Design review of a nanobody against bacterial ribonuclease VapC

Target, VapC: MRYVLDSSAIIAYLWDERGAAVTDSLLSDRSLQCYAHAINICEVYYHLLRHSSEEDAEAVLTALLEAGLLLRSDMDTGMWKQAARFKSLGRIALADCFCLALAKRLDATVVTADRHEFEPLVAQGDAQPILFIR

Starting binder, a nanobody (VHH): EVQLVESGGGLVQPGGSLRLSCAASGGTSRVRSMGWFRQAPGKEREFVAAIFLSSGGAAYADSVKGRFTISADNSKNTAYLQMNSLKPEDTAVYYCAKLGGPDGDDWGQGTLVTVSS

Structure prediction before any mutation:
């Protein structure tokens, strides 16, 4: 089974916020495939840099990828046009539109802590399933 | 507020082995990731290894890959660094750190590893 994590799901895990155990269970299960788009990893890295040295932030990110998080850097025309279509639907951050577009490409479930941002999309037929960690 | 206590340092001959331990206690948040850094005299601190305690996902500096292994006992909030095939250039004070928190990193006081004939 395939999952695409947005930055909020990853940060909740890293900072031990409510819902962290859900993300932990996905990352710890070797039968699952957990992905993140590079744009969402950029957001994770930015949050780490605000709170630690770049050396420490890089170590955390490297360990996260070695824990099994699969980095995707898809930016072909189909990818960014799909992200734009999601962006056009409402007040969804652009980074989360790449999360949605990657999930559609991979036929994957989106994993997020951002219920308010993503929940309006649940009613729409084009969005992939969404797992809210809290 | 998290207390980190390193142990296991000492003097060892080239080619020898040591195992470092870092135990975390106190604080209100679960420790998710821990790392080892080292600082030789007159040099800047450098990354050695990091691990996520529950998943076991680990990262290593290129200089130690294949020789050092980081592991964890999540039930004890403890990380271990098994150092094999030690070289004189591994001589340093080794620091344990809790990484990735919103309040920044927490650091131990360090344990000295000396590799010499």
């Amino acid at each position: 089974m395939r999952y695409v994590l947005d930055s909020s799901a990853i940060i909740a895990y890293l900072w031990d916020e409510r819902g962290a155990a859900v993300t932990d269970s996905l990352l710890s299960d070797r039968s699952l495939q957990c992905y993140a788009h590079a744009i969402n990893i950029c957001e994770v890295y930015y949050h780490l840099l605000r709170h630690s040295s770049e050396e420490d932030a890089e170590a955390v990110l490297t360990a996260l990828l070695e824990a099994g998080l699969l980095l995707r850097s898809d930016m072909d025309t189909g990818m960014w046009k799909q992200a734009a279509r999601f962006k056009s639907l409402g007040r969804i951050a652009l980074a989360d539109c790449f999360c949605l577009a990657l999930a559609k490409r991979l036929d994957a479930t989106v994993v997020t802590a951002d219920r308010h941002e993503f929940e309006p999309l649940v009613a729409q037929g084009d969005a992939q399933p969404i797992l809210f960690i809290r | 507020e998290v207390q980190l206590v390193e142990s296991g340092g000492g003097l060892v001959q080239p080619g020898g082995s040591l195992r470092l331990s870092c135990a975390a206690s106190g604080g209100t948040s679960r420790v998710r990731s821990m790392g080892w850094f080292r600082q030789a005299p007159g040099k800047e601190r450098e990354f050695v290894a990091a691990i996520f305690l529950s998943s076991g996902g680990a990262a290593y500096a290129d200089s130690v890959k294949g020789r050092f292994t980081i592991s964890a006992d999540n039930s004890k909030n403890t990380a271990y660094l098994q150092m094999n095939s030690l070289k004189p250039e591994d001589t340093a004070v080794y620091y344990c750190a809790k990484l990735g928190g919103p309040d920044g990193d927490d650091w131990g006081q360090g344990t000295l590893v000396t590799v010499s004939s």

The site was mostly helical. It combined a hydrophobic patch (target Tyr13, Leu14, Trp15, Val60, Ala63 and Leu64) with several acidic residues (target Asp16, Asp24, Glu55 and Asp56). The starting binder met it with all three CDR loops and with framework residues Phe37 and Phe47. Numbering is sequential along each chain and follows no antibody scheme.

All structures and binding effects described here were computed, and none was measured. Each variant was compared with the baseline, the best design up to that point.

Variant 1. Modelling p.Gly57Phe suggested much poorer binding. Binder Gly57, in CDR2, had lain just within reach of target Ala63, Glu66 and Ala67. With phenylalanine there, no reliable complex emerged, perhaps because the loop had no room for a ring so near the helix. The edit was dropped.

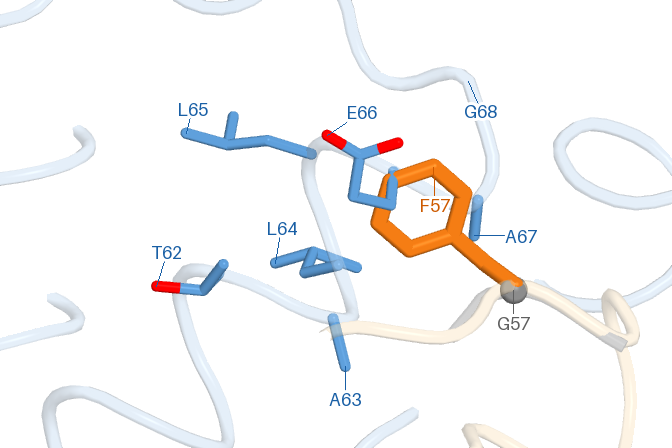
The p.Gly57Phe edit laid onto the baseline pose near target Ala63, Glu66 and Ala67, with the old residue gray, the new orange and target residues blue. The close-ups each come from a single predicted structure, whose polar contacts are dashed; the text goes by what most predictions agree on, which may be fewer bonds.

Variant 2. The p.Ala59Arg edit amounted to a large predicted downgrade. Binder Ala59, also in CDR2, had rested against target Thr62 and Ala63, whereas the arginine variant could not be placed with confidence. A long, charged side chain probably fitted badly where a methyl group had sufficed. Alanine stayed.

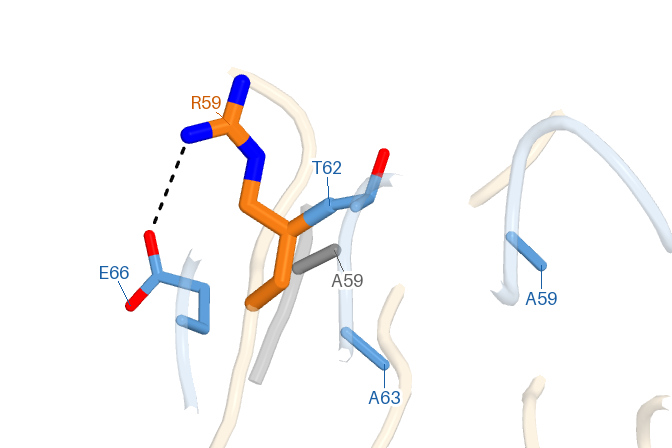
Binder p.Ala59Arg beside target Ala59, Thr62, Ala63 and Glu66.

Variant 3. With p.Asp105Asn, binding was predicted to improve. Binder Asp105, in CDR3, had pressed against target Asp56, putting two negative charges together. The neutral asparagine only grazed that residue, so relief of repulsion was the likely benefit. Elsewhere, binder Ser29 gained a hydrogen bond to target Asp16, and binder Arg32 and Ser55 settled against target Ala20 and Ala67, respectively. Binder Gly100 lost its backbone hydrogen bond to target Trp15. This variant became the baseline.

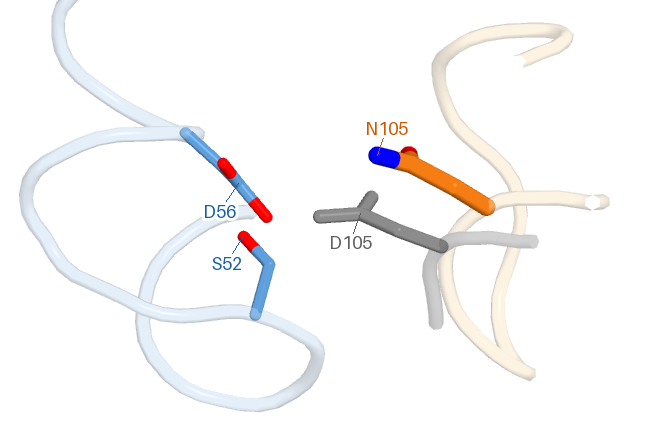
Binder p.Asp105Asn beside target Ser52 and Asp56.

Variant 4. Set against the new baseline, p.Gly57Ala fell far behind in predicted binding. Even one added methyl group next to target Ala63, Glu66 and Ala67 left the complex without a dependable pose. Together with variant 1, this suggested either very tight clearance or a backbone shape that only glycine adopts easily. Gly57 was retained.

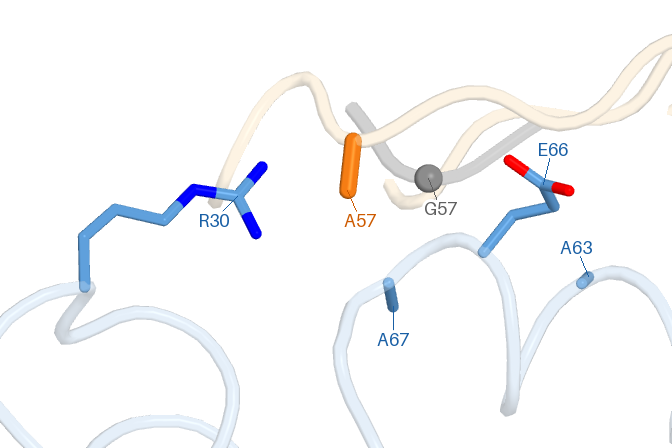
Binder p.Gly57Ala beside target Arg30, Ala63, Glu66 and Ala67.

Variant 5. The p.Phe52Val + p.Leu99Arg variant was predicted to bind far less strongly than the baseline. Binder Phe52, in CDR2, had covered target Tyr13, Leu14, Ala63 and Leu64, while binder Leu99, in CDR3, had leaned on target Val60. One edit shrank a hydrophobic contact and the other put a charge at one. No credible pose resulted, and this variant alone could not divide the blame. Neither edit was kept.

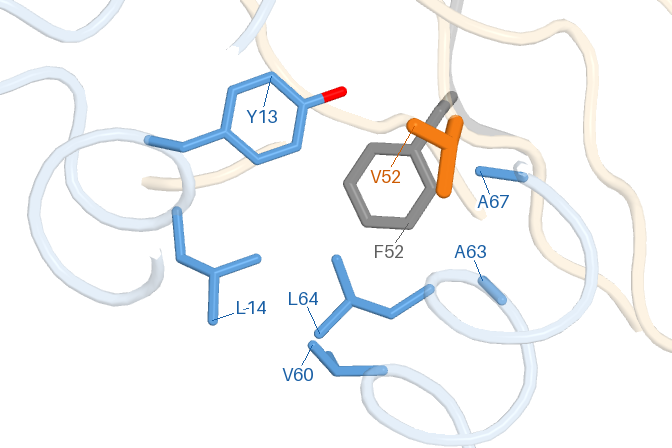
Binder p.Phe52Val laid onto the baseline pose among target Tyr13, Leu14, Val60, Ala63, Leu64 and Ala67.

Variant 6. Calculations on p.Phe52Val alone pointed to poorer binding. Valine touched target Ala63 and Ala67 but gave up the phenylalanine's contacts with Tyr13, Leu14 and Leu64. The hydrogen bond from binder Ser29 to target Asp16 also disappeared. Valine, short and branched close to the backbone, probably could not reach far enough into the patch. The baseline stood.

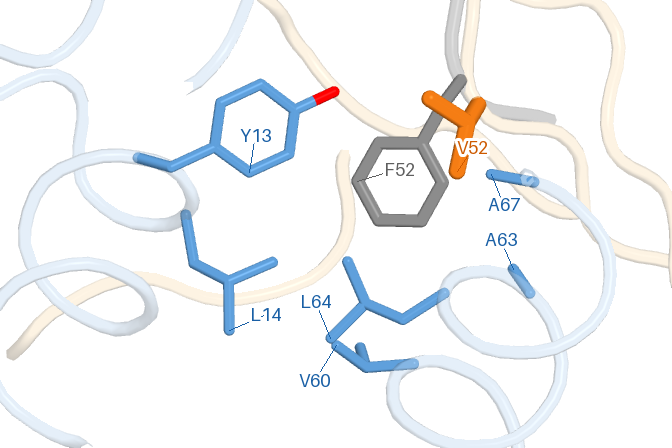
Binder p.Phe52Val among target Tyr13, Leu14, Val60, Ala63, Leu64 and Ala67.

Variant 7. The pair p.Ser29Tyr + p.Ser54Gly came out roughly neutral for predicted binding. In CDR1, binder Tyr29 lay against target Asp16 in place of the serine's hydrogen bond. In CDR2, binder Gly54 lost the serine's hydrogen bond to target Asp24 and only skimmed Asp24 and Ser28. Either both bonds mattered little or the new packing offset their loss. The pair was not carried forward.

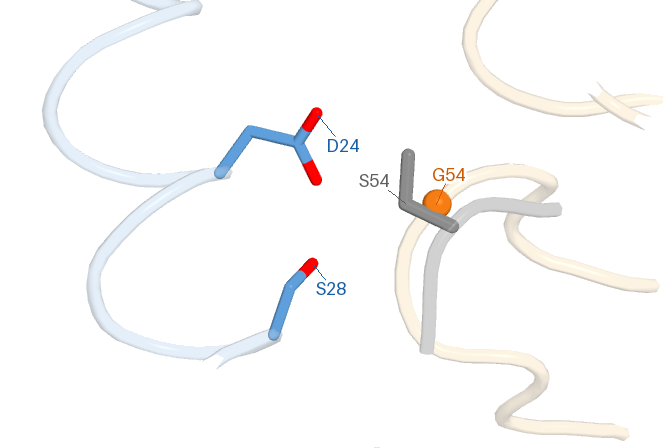
Binder p.Ser54Gly beside target Asp24 and Ser28.

Variant 8. With p.Leu99Arg alone, binding was expected to be severely compromised. The nonpolar contact between binder Leu99 and target Val60 gave way to a complex with no trustworthy pose. Burying a charged group against valine was probably costly, despite the acidic residues around the site. This edit was enough to produce a setback like that of variant 5, and leucine stayed.

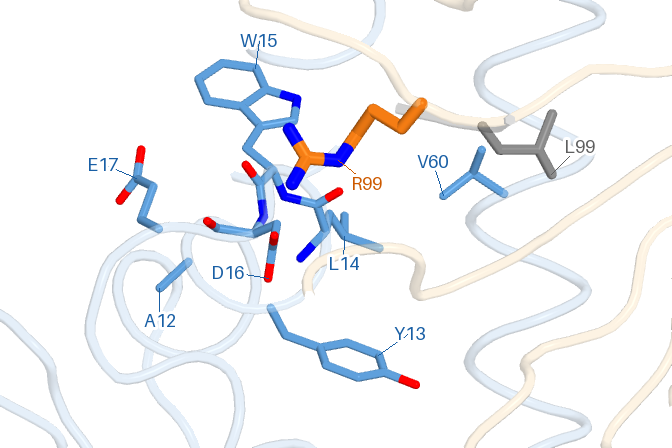
Binder p.Leu99Arg laid onto the baseline pose near target Tyr13, Leu14, Trp15, Asp16 and Val60.

Variant 9. In the predictions, p.Ser29Arg + p.Gly100Ala outperformed the baseline by a wide margin. Binder Ser29 had hydrogen-bonded to target Asp16; arginine lay along that residue and bonded to the backbone of target Trp15. Binder Gly100, in CDR3, had scarcely met target Leu14 and Trp15, whereas Ala100 restored the backbone hydrogen bond to Trp15. Arginine may have suited the acidic surroundings, and alanine may have steadied the loop, but neither was tried alone. Both entered the baseline.

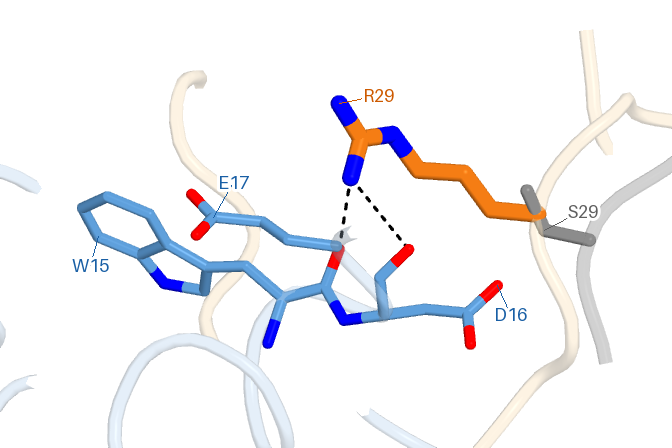
Binder p.Ser29Arg beside target Trp15, Asp16 and Glu17.

Variant 10. Computed binding for p.Arg32Asp was far weaker than for the baseline. Binder Arg32, in CDR1, had formed salt bridges with target Asp16 and Asp24 and packed against Tyr13, Ala20 and Asp24. The aspartate variant found no convincing pose. Reversing the charge presumably turned attraction into repulsion, and the shorter side chain would also have sacrificed packing. The edit was discarded.

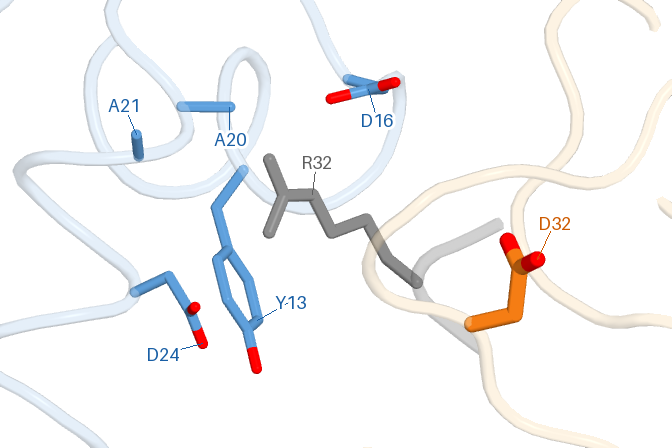
Binder p.Arg32Asp among target Tyr13, Asp16, Ala20, Ala21 and Asp24.

Variant 11. Modelling p.Pro102Asp indicated poorer binding. Binder Pro102, in CDR3, had packed against target Trp15 and made a backbone hydrogen bond to target His51. Aspartate traded both for a hydrogen bond to Trp15. Binder Ala100 gained packing on Trp15, and binder Gly104 formed a backbone-to-backbone bond with His51, but these apparently did not replace proline's rigid, nonpolar ring. Proline was kept.

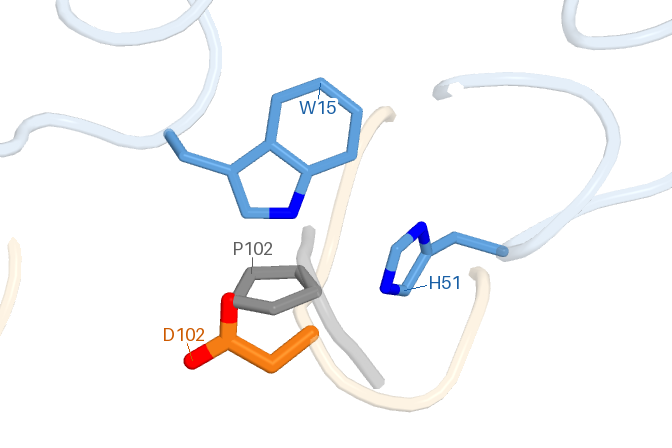
Binder p.Pro102Asp beside target Trp15 and His51.

Variant 12. The pair p.Phe52Gly + p.Gly57Ser was a large predicted downgrade, with no reliable placement on the target. It removed the binder ring that had covered target Tyr13, Leu14, Ala63 and Leu64, and added a side chain next to target Ala63, Glu66 and Ala67. Earlier variants made either edit a plausible cause. Neither was adopted.

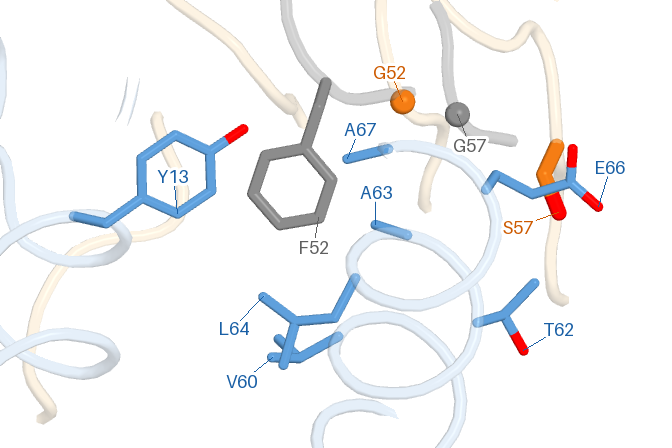
Binder p.Phe52Gly + p.Gly57Ser near target Tyr13, Ala63, Leu64, Glu66 and Ala67.

Variant 13. With p.Phe52Leu, binding was expected to improve greatly. Leucine kept the contacts with target Ala63 and Leu64 but not those with Tyr13 and Leu14. Binder Gly104 gained a backbone-to-backbone hydrogen bond with target His51, while binder Phe37 left target Asp56 and binder Ala59 left target Ala63. These contacts did not readily explain so large a gain. Leucine, unlike valine, still reached Leu64, and it may have let the binder seat better than the rigid ring had. This variant became the baseline.

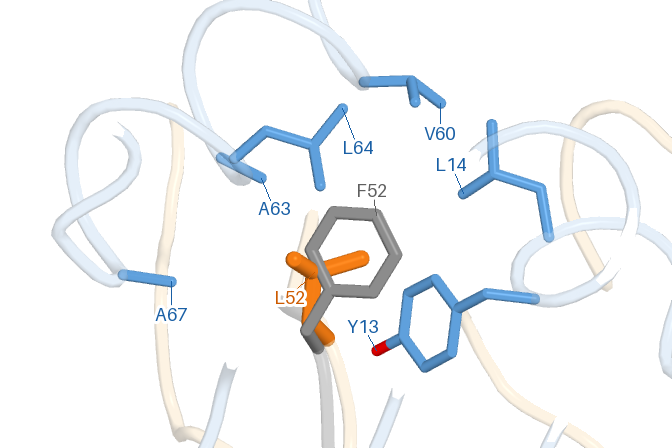
Binder p.Phe52Leu among target Tyr13, Leu14, Val60, Ala63, Leu64 and Ala67.

Variant 14. Against that baseline, p.Arg30Phe + p.Asn105Lys underperformed in predicted binding. Binder position 30, in CDR1, kept its backbone hydrogen bond to target Asp16. Binder Asn105 had by then formed a hydrogen bond to target Asp56, which lysine replaced with packing and a salt bridge. Those contacts looked favorable and did not account for the decline. Losing a positive charge near Asp16 or confining a long lysine could have been responsible. Both edits were dropped.

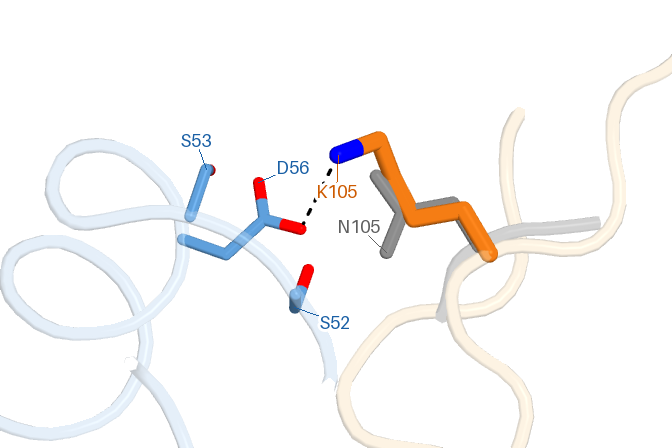
Binder p.Asn105Lys beside target Ser52, Ser53 and Asp56.

Variant 15. The p.Ala58Phe variant was predicted to bind about as strongly as the baseline. Binder Ala58, in CDR2, had only brushed target Thr62, Ala63 and Glu66, and phenylalanine packed against Glu66. This position accepted bulk, unlike its neighbor Gly57, but a ring against a charged side chain apparently added little. The edit was not retained.

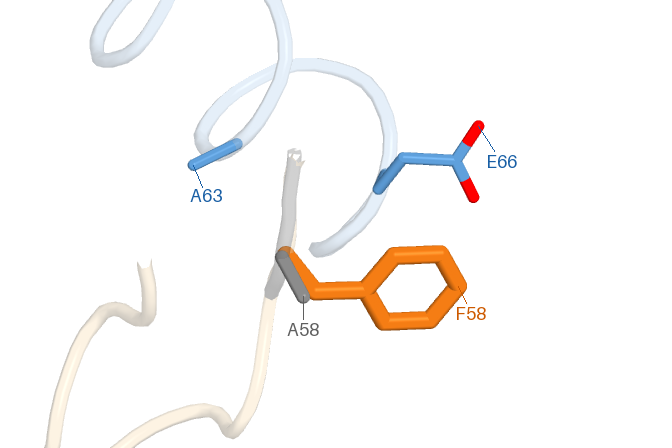
Binder p.Ala58Phe beside target Ala63 and Glu66.

The best design overall was variant 13, which carried p.Ser29Arg + p.Phe52Leu + p.Gly100Ala + p.Asp105Asn. Its interface was modelled with confidence, and its predicted binding was far better than that of the starting design.

Final binder: EVQLVESGGGLVQPGGSLRLSCAASGGTRRVRSMGWFRQAPGKEREFVAAILLSSGGAAYADSVKGRFTISADNSKNTAYLQMNSLKPEDTAVYYCAKLAGPDGNDWGQGTLVTVSS

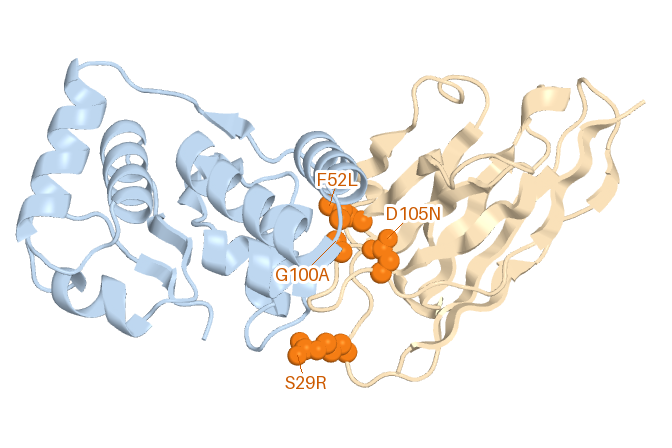
The whole final complex, with the target pale blue, the binder pale orange and the side chains that differ from the start shown as orange spheres.

On the acidic side of the site, the predictions favored binder Arg32 bridging target Asp16 and Asp24. Around target Trp15 and Asp16, they favored binder Arg29 and Ala100 as a pair. Opposite target Asp56, neutral Asn105 was preferred to aspartate, and the value of lysine remained unresolved.

At the hydrophobic contacts, they favored leucine at binder position 52 against target Ala63 and Leu64, Leu99 facing target Val60, and Pro102 against target Trp15. Close to the helix bearing target Thr62 and Ala63, small residues were preferred: glycine at binder position 57 and alanine at 59. Binder Phe47 also held target Glu55 and Ala59, though it was never varied.

The predictions argued against aspartate at binder positions 32, 102 and 105, arginine at 59 and 99, a side chain as short as valine at 52, and even a small side chain at 57. Overall, they favored positive or neutral polar groups facing the target's acids and closely fitted nonpolar groups elsewhere, with no reward for bulk alone.